# Designing a minibinder against a Novispirillum itersonii cupin

The target is a quercetin dioxygenase-like cupin family protein from Novispirillum itersonii.

Target sequence: MAINLISLAHTLPKEWQGHRAGSLEGTALKLFRMEGTALPEECHPDYTEIFIVLEGEMHLVVNGETETLRAGDMRHIPPSTPHSVLAGSRGVLMILDNEPA

Starting binder sequence: SRREEAVREFVEWARRVLREPRNGVYHALYNVVRDLLYIVERDGSASDEQVQRMLSRIAALAEVFRDDPEAQELARRYYAQIEEFRRRLRAD

A model of the two together, with the target as the first chain:
């Protein structure tokens, strides 16, 4: 059965709580609502994340430079790359990353 | 050794965290545990600075979600476990 990811995201009870919408060969598809809350900087030593904005916009800082992603935009975050989310990001975000074994 | 035991116990705990059902998980808190586990499995330990960075990430997230009791409890638990790991590494 087909799943509408945007509709699913709007059923999620809390901003920034992840929903594992699926996986493919060790890559997890994680779905989030954004409602304006900033997230502090992360830096992952060993894996790539892929951010895909499905609705709205995301204000991202990557290696100290601000970028805005809009619906349909995809951004790779390579390993060991500092990144954070600025206040005012709103909509639906999907993150792809490898799950730990 | 006491260091090896501390590492093994941290790895066991972290793996239990990462095996929990994923829906409703605060991704950013989960990532602290995931990132520290990677470092420990890669290196056989973690430096004090690496552990401090993870504790600082948890503290920042606790402030962000200060009005969310579930996030607060989770942050407190992860902070306590990682601080205990730090304590055992320092004692050895």
């Amino acid at each position: 059965m087909a799943i509408n990811l945007i509709s699913l995201a709007h059923t999620l009870p809390k901003e920034w709580q992840g929903h594992r919408a699926g996986s493919l060969e060790g890559t997890a598809l994680k779905l989030f609502r954004m409602e304006g809350t900033a997230l502090p900087e992360e830096c992952h030593p060993d894996y790539t994340e892929i951010f895909i904005v499905l609705e709205g916009e995301m204000h991202l800082v990557v290696n100290g430079e601000t970028e805005t992603l809009r619906a349909g935009d995809m951004r790779h975050i390579p390993p060991s790359t500092p990144h954070s989310v600025l206040a005012g990001s709103r909509g639906v975000l999907m993150i792809l990353d490898n799950e730990p074994a | 050794s006491r260091r090896e035991e501390a590492v093994r116990e941290f790895v066991e705990w972290a793996r239990r965290v990462l095996r929990e059902p994923r829906n409703g998980v605060y991704h950013a808190l989960y990532n602290v545990v995931r990132d520290l586990l990677y470092i420990v499995e890669r290196d056989g330990s973690a430096s004090d600075e690496q552990v401090q960075r993870m504790l600082s990430r948890i503290a920042a997230l606790a402030e962000v979600f200060r009005d969310d009791p579930e996030a607060q409890e989770l942050a407190r638990r992860y902070y306590a476990q990682i601080e205990e790991f730090r304590r055992r590494l320092r004692a050895d």

Every structure and change in binding described here is predicted rather than measured.

## 1. D35W+L61W+D68N

Is binding better after D35W+L61W+D68N? No, it is predicted to be far worse. The binder's Asp35, on helix 2, hydrogen-bonds to target His44 and rests against Pro45, whereas tryptophan meets Cys43 instead. Binder Trp61 adds contact with target Leu39, but Asn68 gives up the salt bridge to target Lys14. The binder also shifts, perhaps to accommodate the bulky rings.

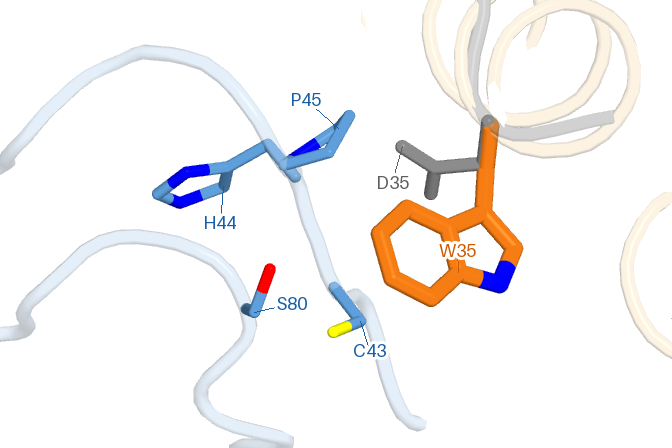
D35W near target Cys43, His44 and Pro45, with the old binder overlaid on the new pose, the old side chain gray, the new one orange and target residues blue. These views use one predicted model apiece and draw its polar contacts as dashes; the text counts only contacts that most of the models share.

## 2. Y30F+R34V+D35F

What is the expected outcome of Y30F+R34V+D35F? Probably much weaker binding. The candidate cannot be placed reliably on the target, so its contacts are unknown. The substitutions remove the binder's Arg34, which pairs with target Asp97, and its Asp35, which bonds to target His44. Losing these polar groups plausibly matters more than changing binder Tyr30, which only grazes target Pro100.

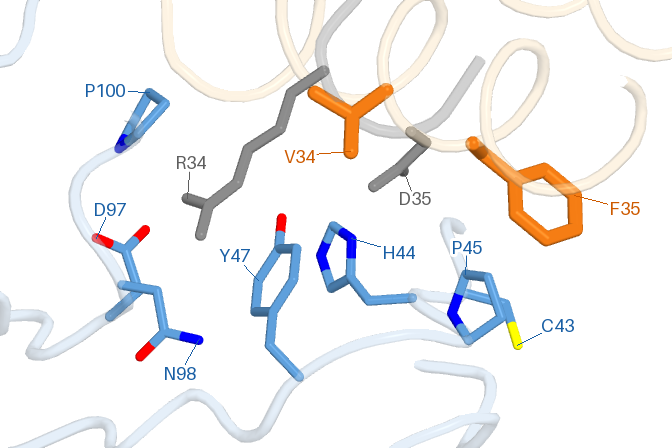
D35F and R34V with target His44, Pro45, Tyr47 and Asp97.

## 3. N23S+R34L+D68Q

Does N23S+R34L+D68Q enhance affinity, reduce it or leave it alone? The prediction is a reduction. Binder Leu34 still lies against target Tyr47 and Pro100, but cannot reproduce arginine's bonds to Asp97 and the Asn98 backbone. The binder also loses its Asn23 contacts and its Asp68 salt bridge, so the cost may be shared.

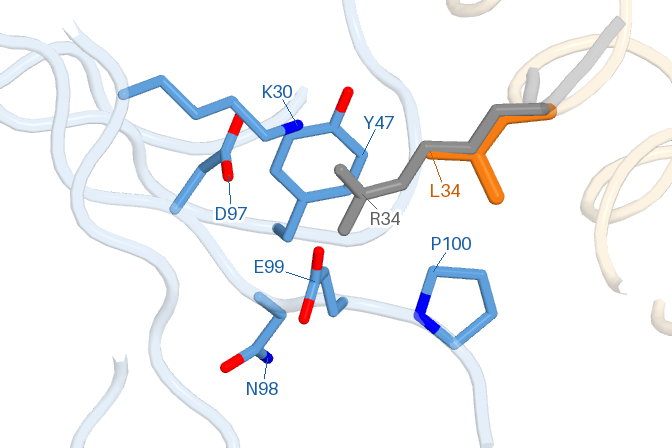
R34L among target Tyr47, Asp97, Asn98 and Pro100.

## 4. G24N

Would skipping G24N mean missing a better binder? No, modelled binding is about the same. The binder's loop trades backbone hydrogen bonds with target Gln17 and Gly18 for a bond from Asn24 to target Lys30. Other contacts come and go, apparently in balance, and the starting design remains the best so far.

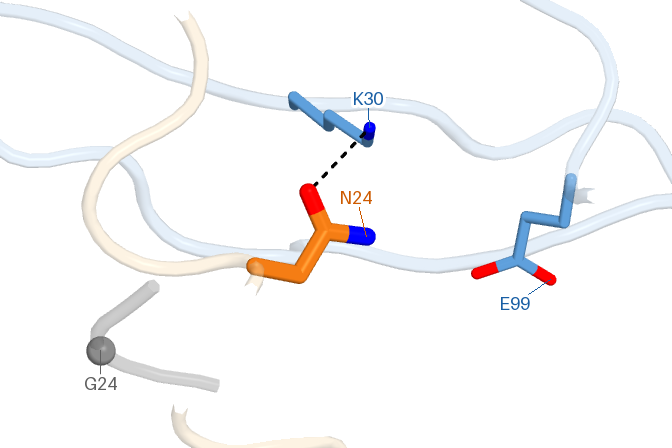
G24N near target Lys30 and Glu99, with the old binder overlaid on the new pose.

## 5. D35K+A60Y+V64I

Is binding lost with D35K+A60Y+V64I? Yes, it is predicted to decline. Binder Asp35 sits near the like-charged target Asp46, so lysine might seem a natural fit. Yet it bonds to the target's Cys43 backbone and abandons His44 and Pro45. On binder helix 3, Tyr60 and Ile64 touch target Pro40, while Arg57 loses its salt bridge to target Glu42. Either loss could contribute.

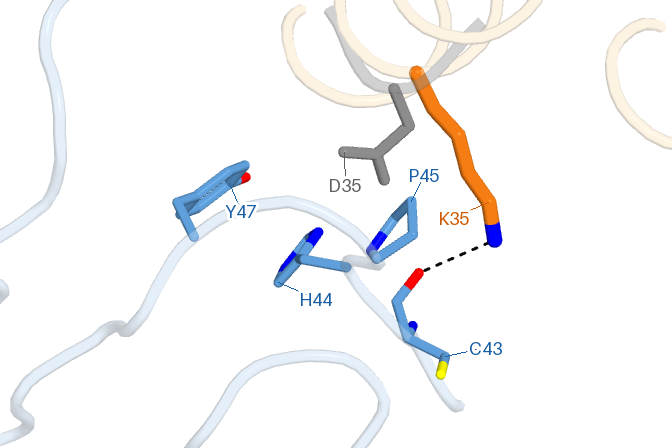
D35K beside target Cys43, His44 and Pro45.

## 6. A28F

Is binding better after A28F, or not? Better, according to the prediction. The binder's Ala28, on helix 2, hardly reaches target Glu42, whereas phenylalanine settles against target Trp16, Phe32, Leu39 and Ile95. Covering this hydrophobic patch probably outweighs the lost salt bridge between binder Arg22 and target Glu99. A28F is carried forward.

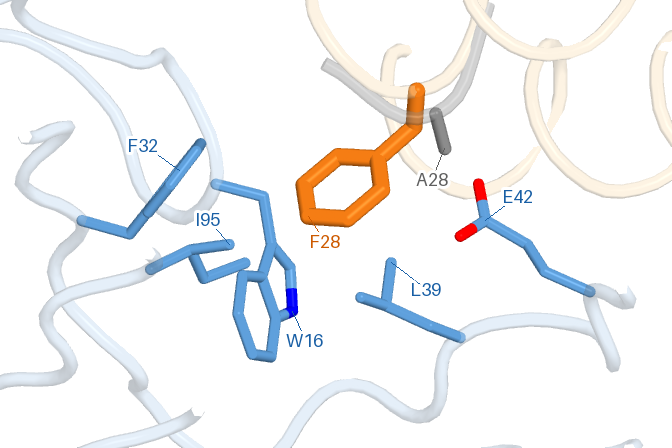
A28F with target Trp16, Phe32, Leu39 and Ile95.

## 7. D35A+F65S

What should we expect from D35A+F65S? Probably a large drop in binding. Binder Ala35 keeps contact with target Pro45 but cannot hydrogen-bond to His44. On helix 3, serine loses the contact that binder Phe65 makes with target Trp16. Both smaller side chains seem to give up something useful, though their effects cannot be separated.

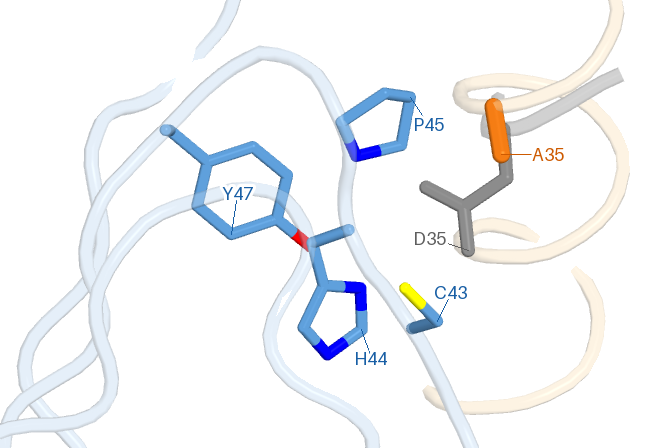
D35A beside target His44, Pro45 and Tyr47.

## 8. V25A+Y26K

Is V25A+Y26K affinity-enhancing, affinity-reducing or neutral? It is computed to be roughly neutral. In the binder's loop, alanine loosens Val25's hold on target Gln17 and Gly18, and Lys26 finds no lasting partner where tyrosine had only a glancing one. These contacts appear dispensable here, and neither substitution is kept.

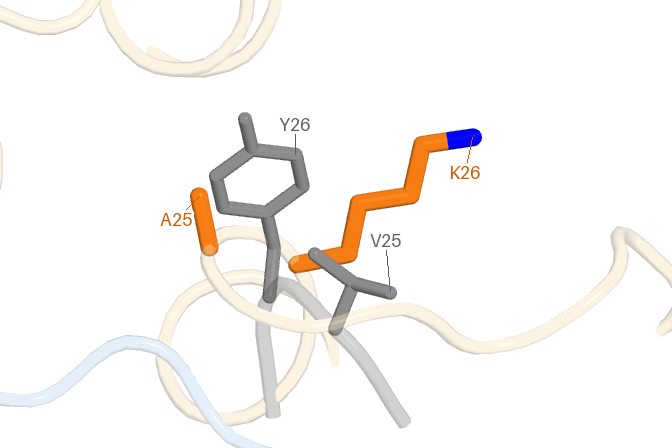
V25A and Y26K, with the old binder overlaid on the new pose.

## 9. N23D+N31A

Would passing over N23D+N31A mean missing a better binder? Yes, it is predicted to bind better. Binder Asp23 gains a backbone-to-backbone hydrogen bond with target Arg20, while Ala31 gives up asparagine's bonds to target Glu42 and Tyr47. Polar groups pay to shed water, so those bonds may have been worth little, but the contacts do not settle which substitution helps. Both join A28F in the best design so far.

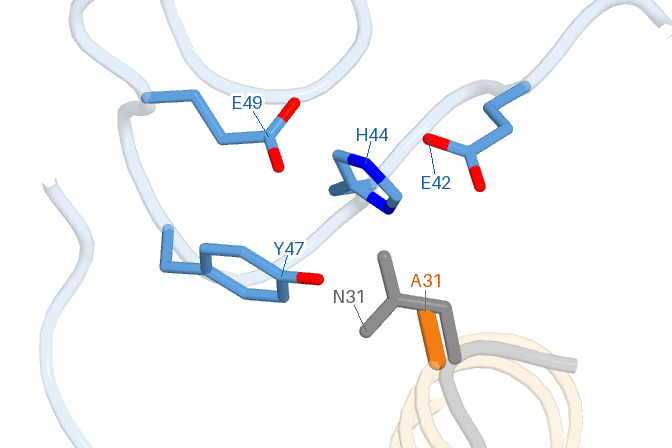
N31A near target Glu42, His44 and Tyr47.

## 10. H27F

Does H27F cost any binding? No, predicted binding is essentially preserved. The binder's His27 lies against target Lys30 and Phe32 and hydrogen-bonds to that lysine. Phenylalanine extends the packing to target Gly18 and His19, but this bond and some elsewhere disappear. The trade looks even, and histidine stays.

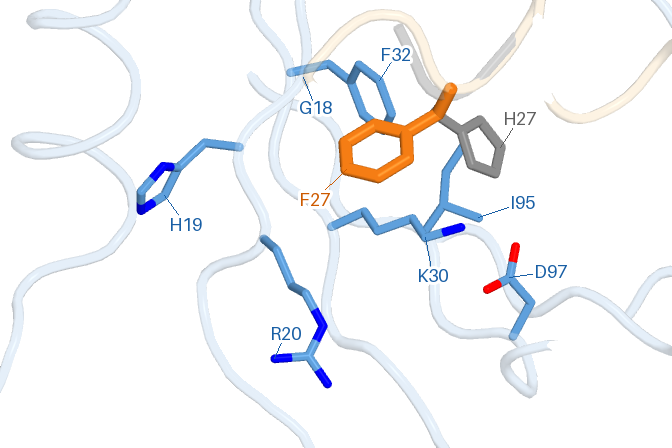
H27F with target Gly18, His19, Lys30 and Phe32.

## 11. V25Y+H27W+A31V

Does binding improve with V25Y+H27W+A31V? No, it is modelled as worse. Binder Tyr25 keeps valine's contacts and Val31 remains marginal, but Trp27 leaves target Phe32 for Arg20 and loses the hydrogen bond to Lys30. Neighbouring binder Phe28 also slips off target Ile95. The large indole is a plausible cause, though it is not tested alone.

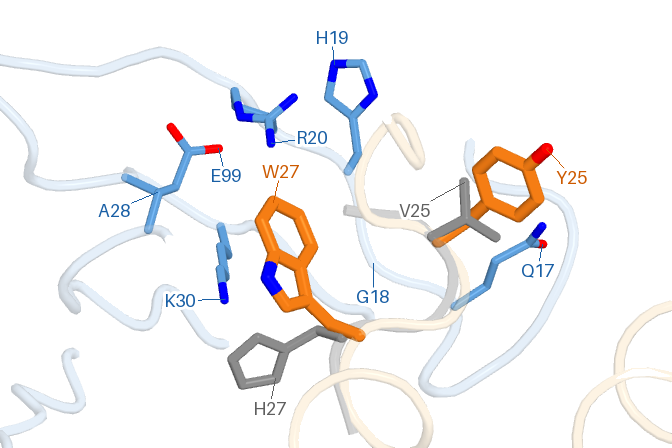
H27W and V25Y near target Gln17, Gly18, Arg20 and Lys30.

## 12. F28Y+R34I+A60G

What is the expected effect of F28Y+R34I+A60G? Probably greatly diminished binding. Binder Tyr28 brings a hydroxyl to the hydrophobic patch and touches target Glu42 instead of Ile95. Binder Ile34 retains only target Pro100, losing arginine's contact with Tyr47 and its bonds to Asp46 and Asn98. Binder Gly60 has little contact with target Pro40 and may also destabilize its helix.

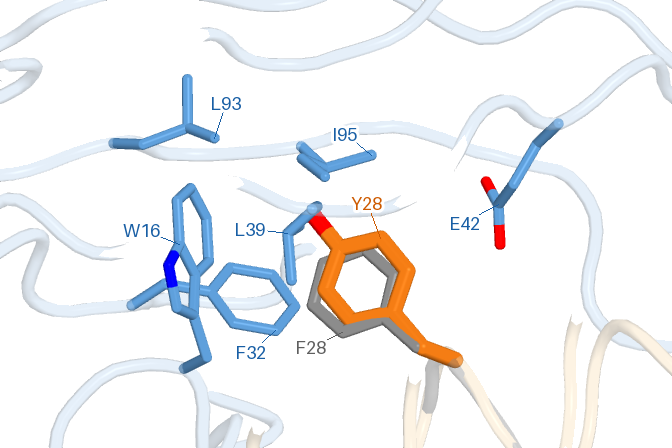
F28Y among target Trp16, Phe32, Leu39, Glu42 and Ile95.

## 13. V25K+Y30R+L74K

Does V25K+Y30R+L74K raise affinity, lower it or neither? It raises predicted affinity. Where binder Tyr30 rested on target Pro100, arginine forms a salt bridge with Glu99, and binder Arg34 switches from target Asp46 to Asp97. The binder's Lys25 preserves valine's contacts, and its Lys74 has no stable partner on the target. Matching the target's acidic tail is a likely explanation, although no substitution is isolated. All three are carried forward.

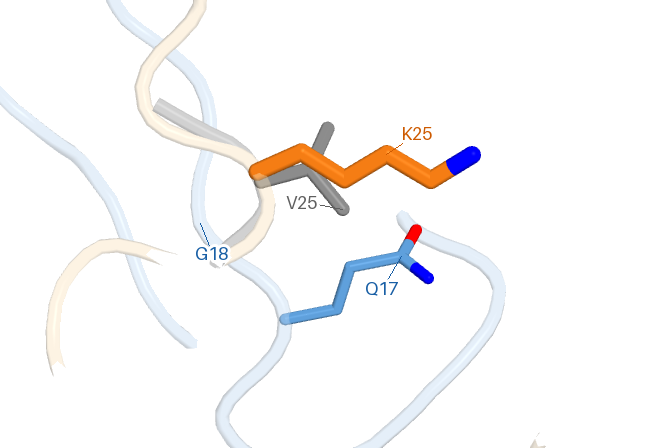
V25K beside target Gln17 and Gly18.

## 14. D23Y+R57K+F65W

Would leaving out D23Y+R57K+F65W mean missing a better binder? No, computed binding falls sharply. The binder's shorter Lys57 fails to keep arginine's salt bridge to target Glu42, and its Arg30 separates from target Glu99. Binder Tyr23 retains the backbone bond and Trp65 still meets target Trp16, so the lost charge pairs are the more evident suspects.

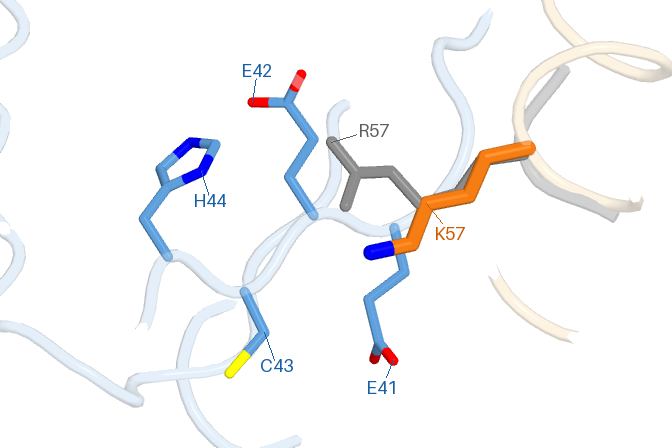
R57K near target Glu41, Glu42 and Cys43.

## 15. D67R

Is binding lost with D67R? No, it is expected to stay about the same. This binder loop position hydrogen-bonds to target Lys14 through its backbone both before and after, which probably explains why reversing the charge matters so little. Asp67 stays.

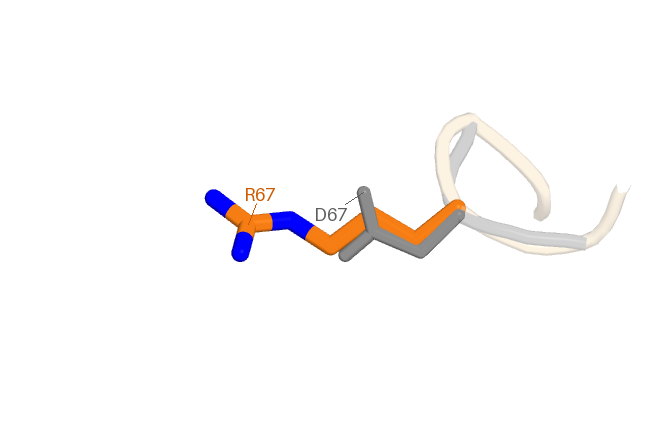
D67R on the binder.

## 16. H27W+Y38H

Is binding better after H27W+Y38H? No, the prediction is worse. Binder His38 keeps tyrosine's contacts with target Pro45 and Asp46. Binder Trp27 reaches target Arg20 and Glu99 but forfeits histidine's hydrogen bonds to Lys30 and Glu49, and the preceding binder loop loses its backbone bonds to target Arg20. The extra bulk seems a poor exchange for these polar links.

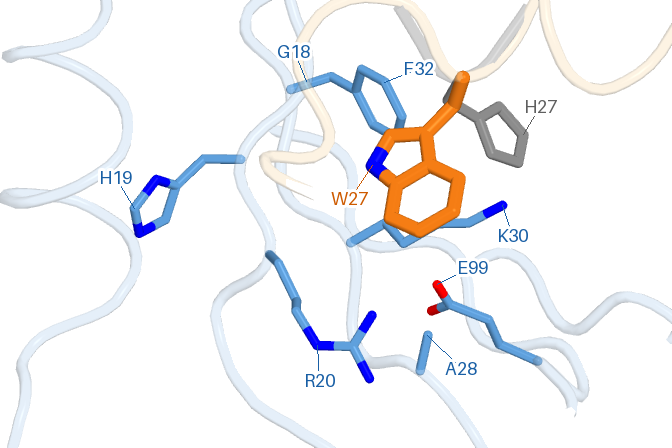
H27W with target Arg20, Lys30, Phe32 and Glu99.

## The final design and what the target favors

The best design overall is candidate 13, which carries N23D+V25K+A28F+Y30R+N31A+L74K and is predicted to bind far better than the start.

Final sequence: SRREEAVREFVEWARRVLREPRDGKYHFLRAVVRDLLYIVERDGSASDEQVQRMLSRIAALAEVFRDDPEAQEKARRYYAQIEEFRRRLRAD

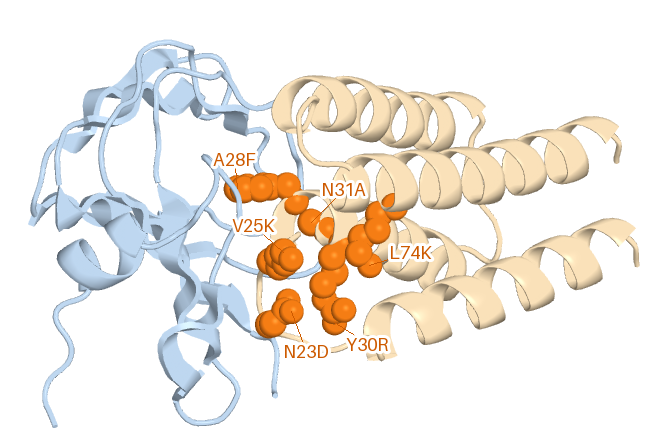
The final complex, with the target pale blue, the binder pale orange and side chains that differ from the start as orange spheres.

The predictions favor a hydrophobic centre surrounded by well-matched polar groups. The clearest evidence is for phenylalanine at binder position 28, covering target Trp16, Phe32, Leu39 and Ile95. The binder's Val64 and Phe65 extend that patch, while its Ala60, Leu61 and Tyr38 lie against target Pro40 or Pro45.

Around this centre, the favored design has arginines at binder positions 30, 34 and 57, paired with target Glu99, Asp97 and Glu42 respectively, and aspartate at 35 for target His44. Binder position 27 accepts histidine or phenylalanine, and alanine suffices at 31. Binder loop positions 23, 25 and 67 bond through their backbones, and the latter two tolerate quite different side chains.

The predictions disfavor candidates that make the binder's Arg34 hydrophobic, replace Asp35, shorten Arg57 or Phe65, or put tryptophan at 27. These cautions all come from combined substitutions, but together they suggest covering the hydrophobic patch while keeping the salt bridges and the His44 bond around it.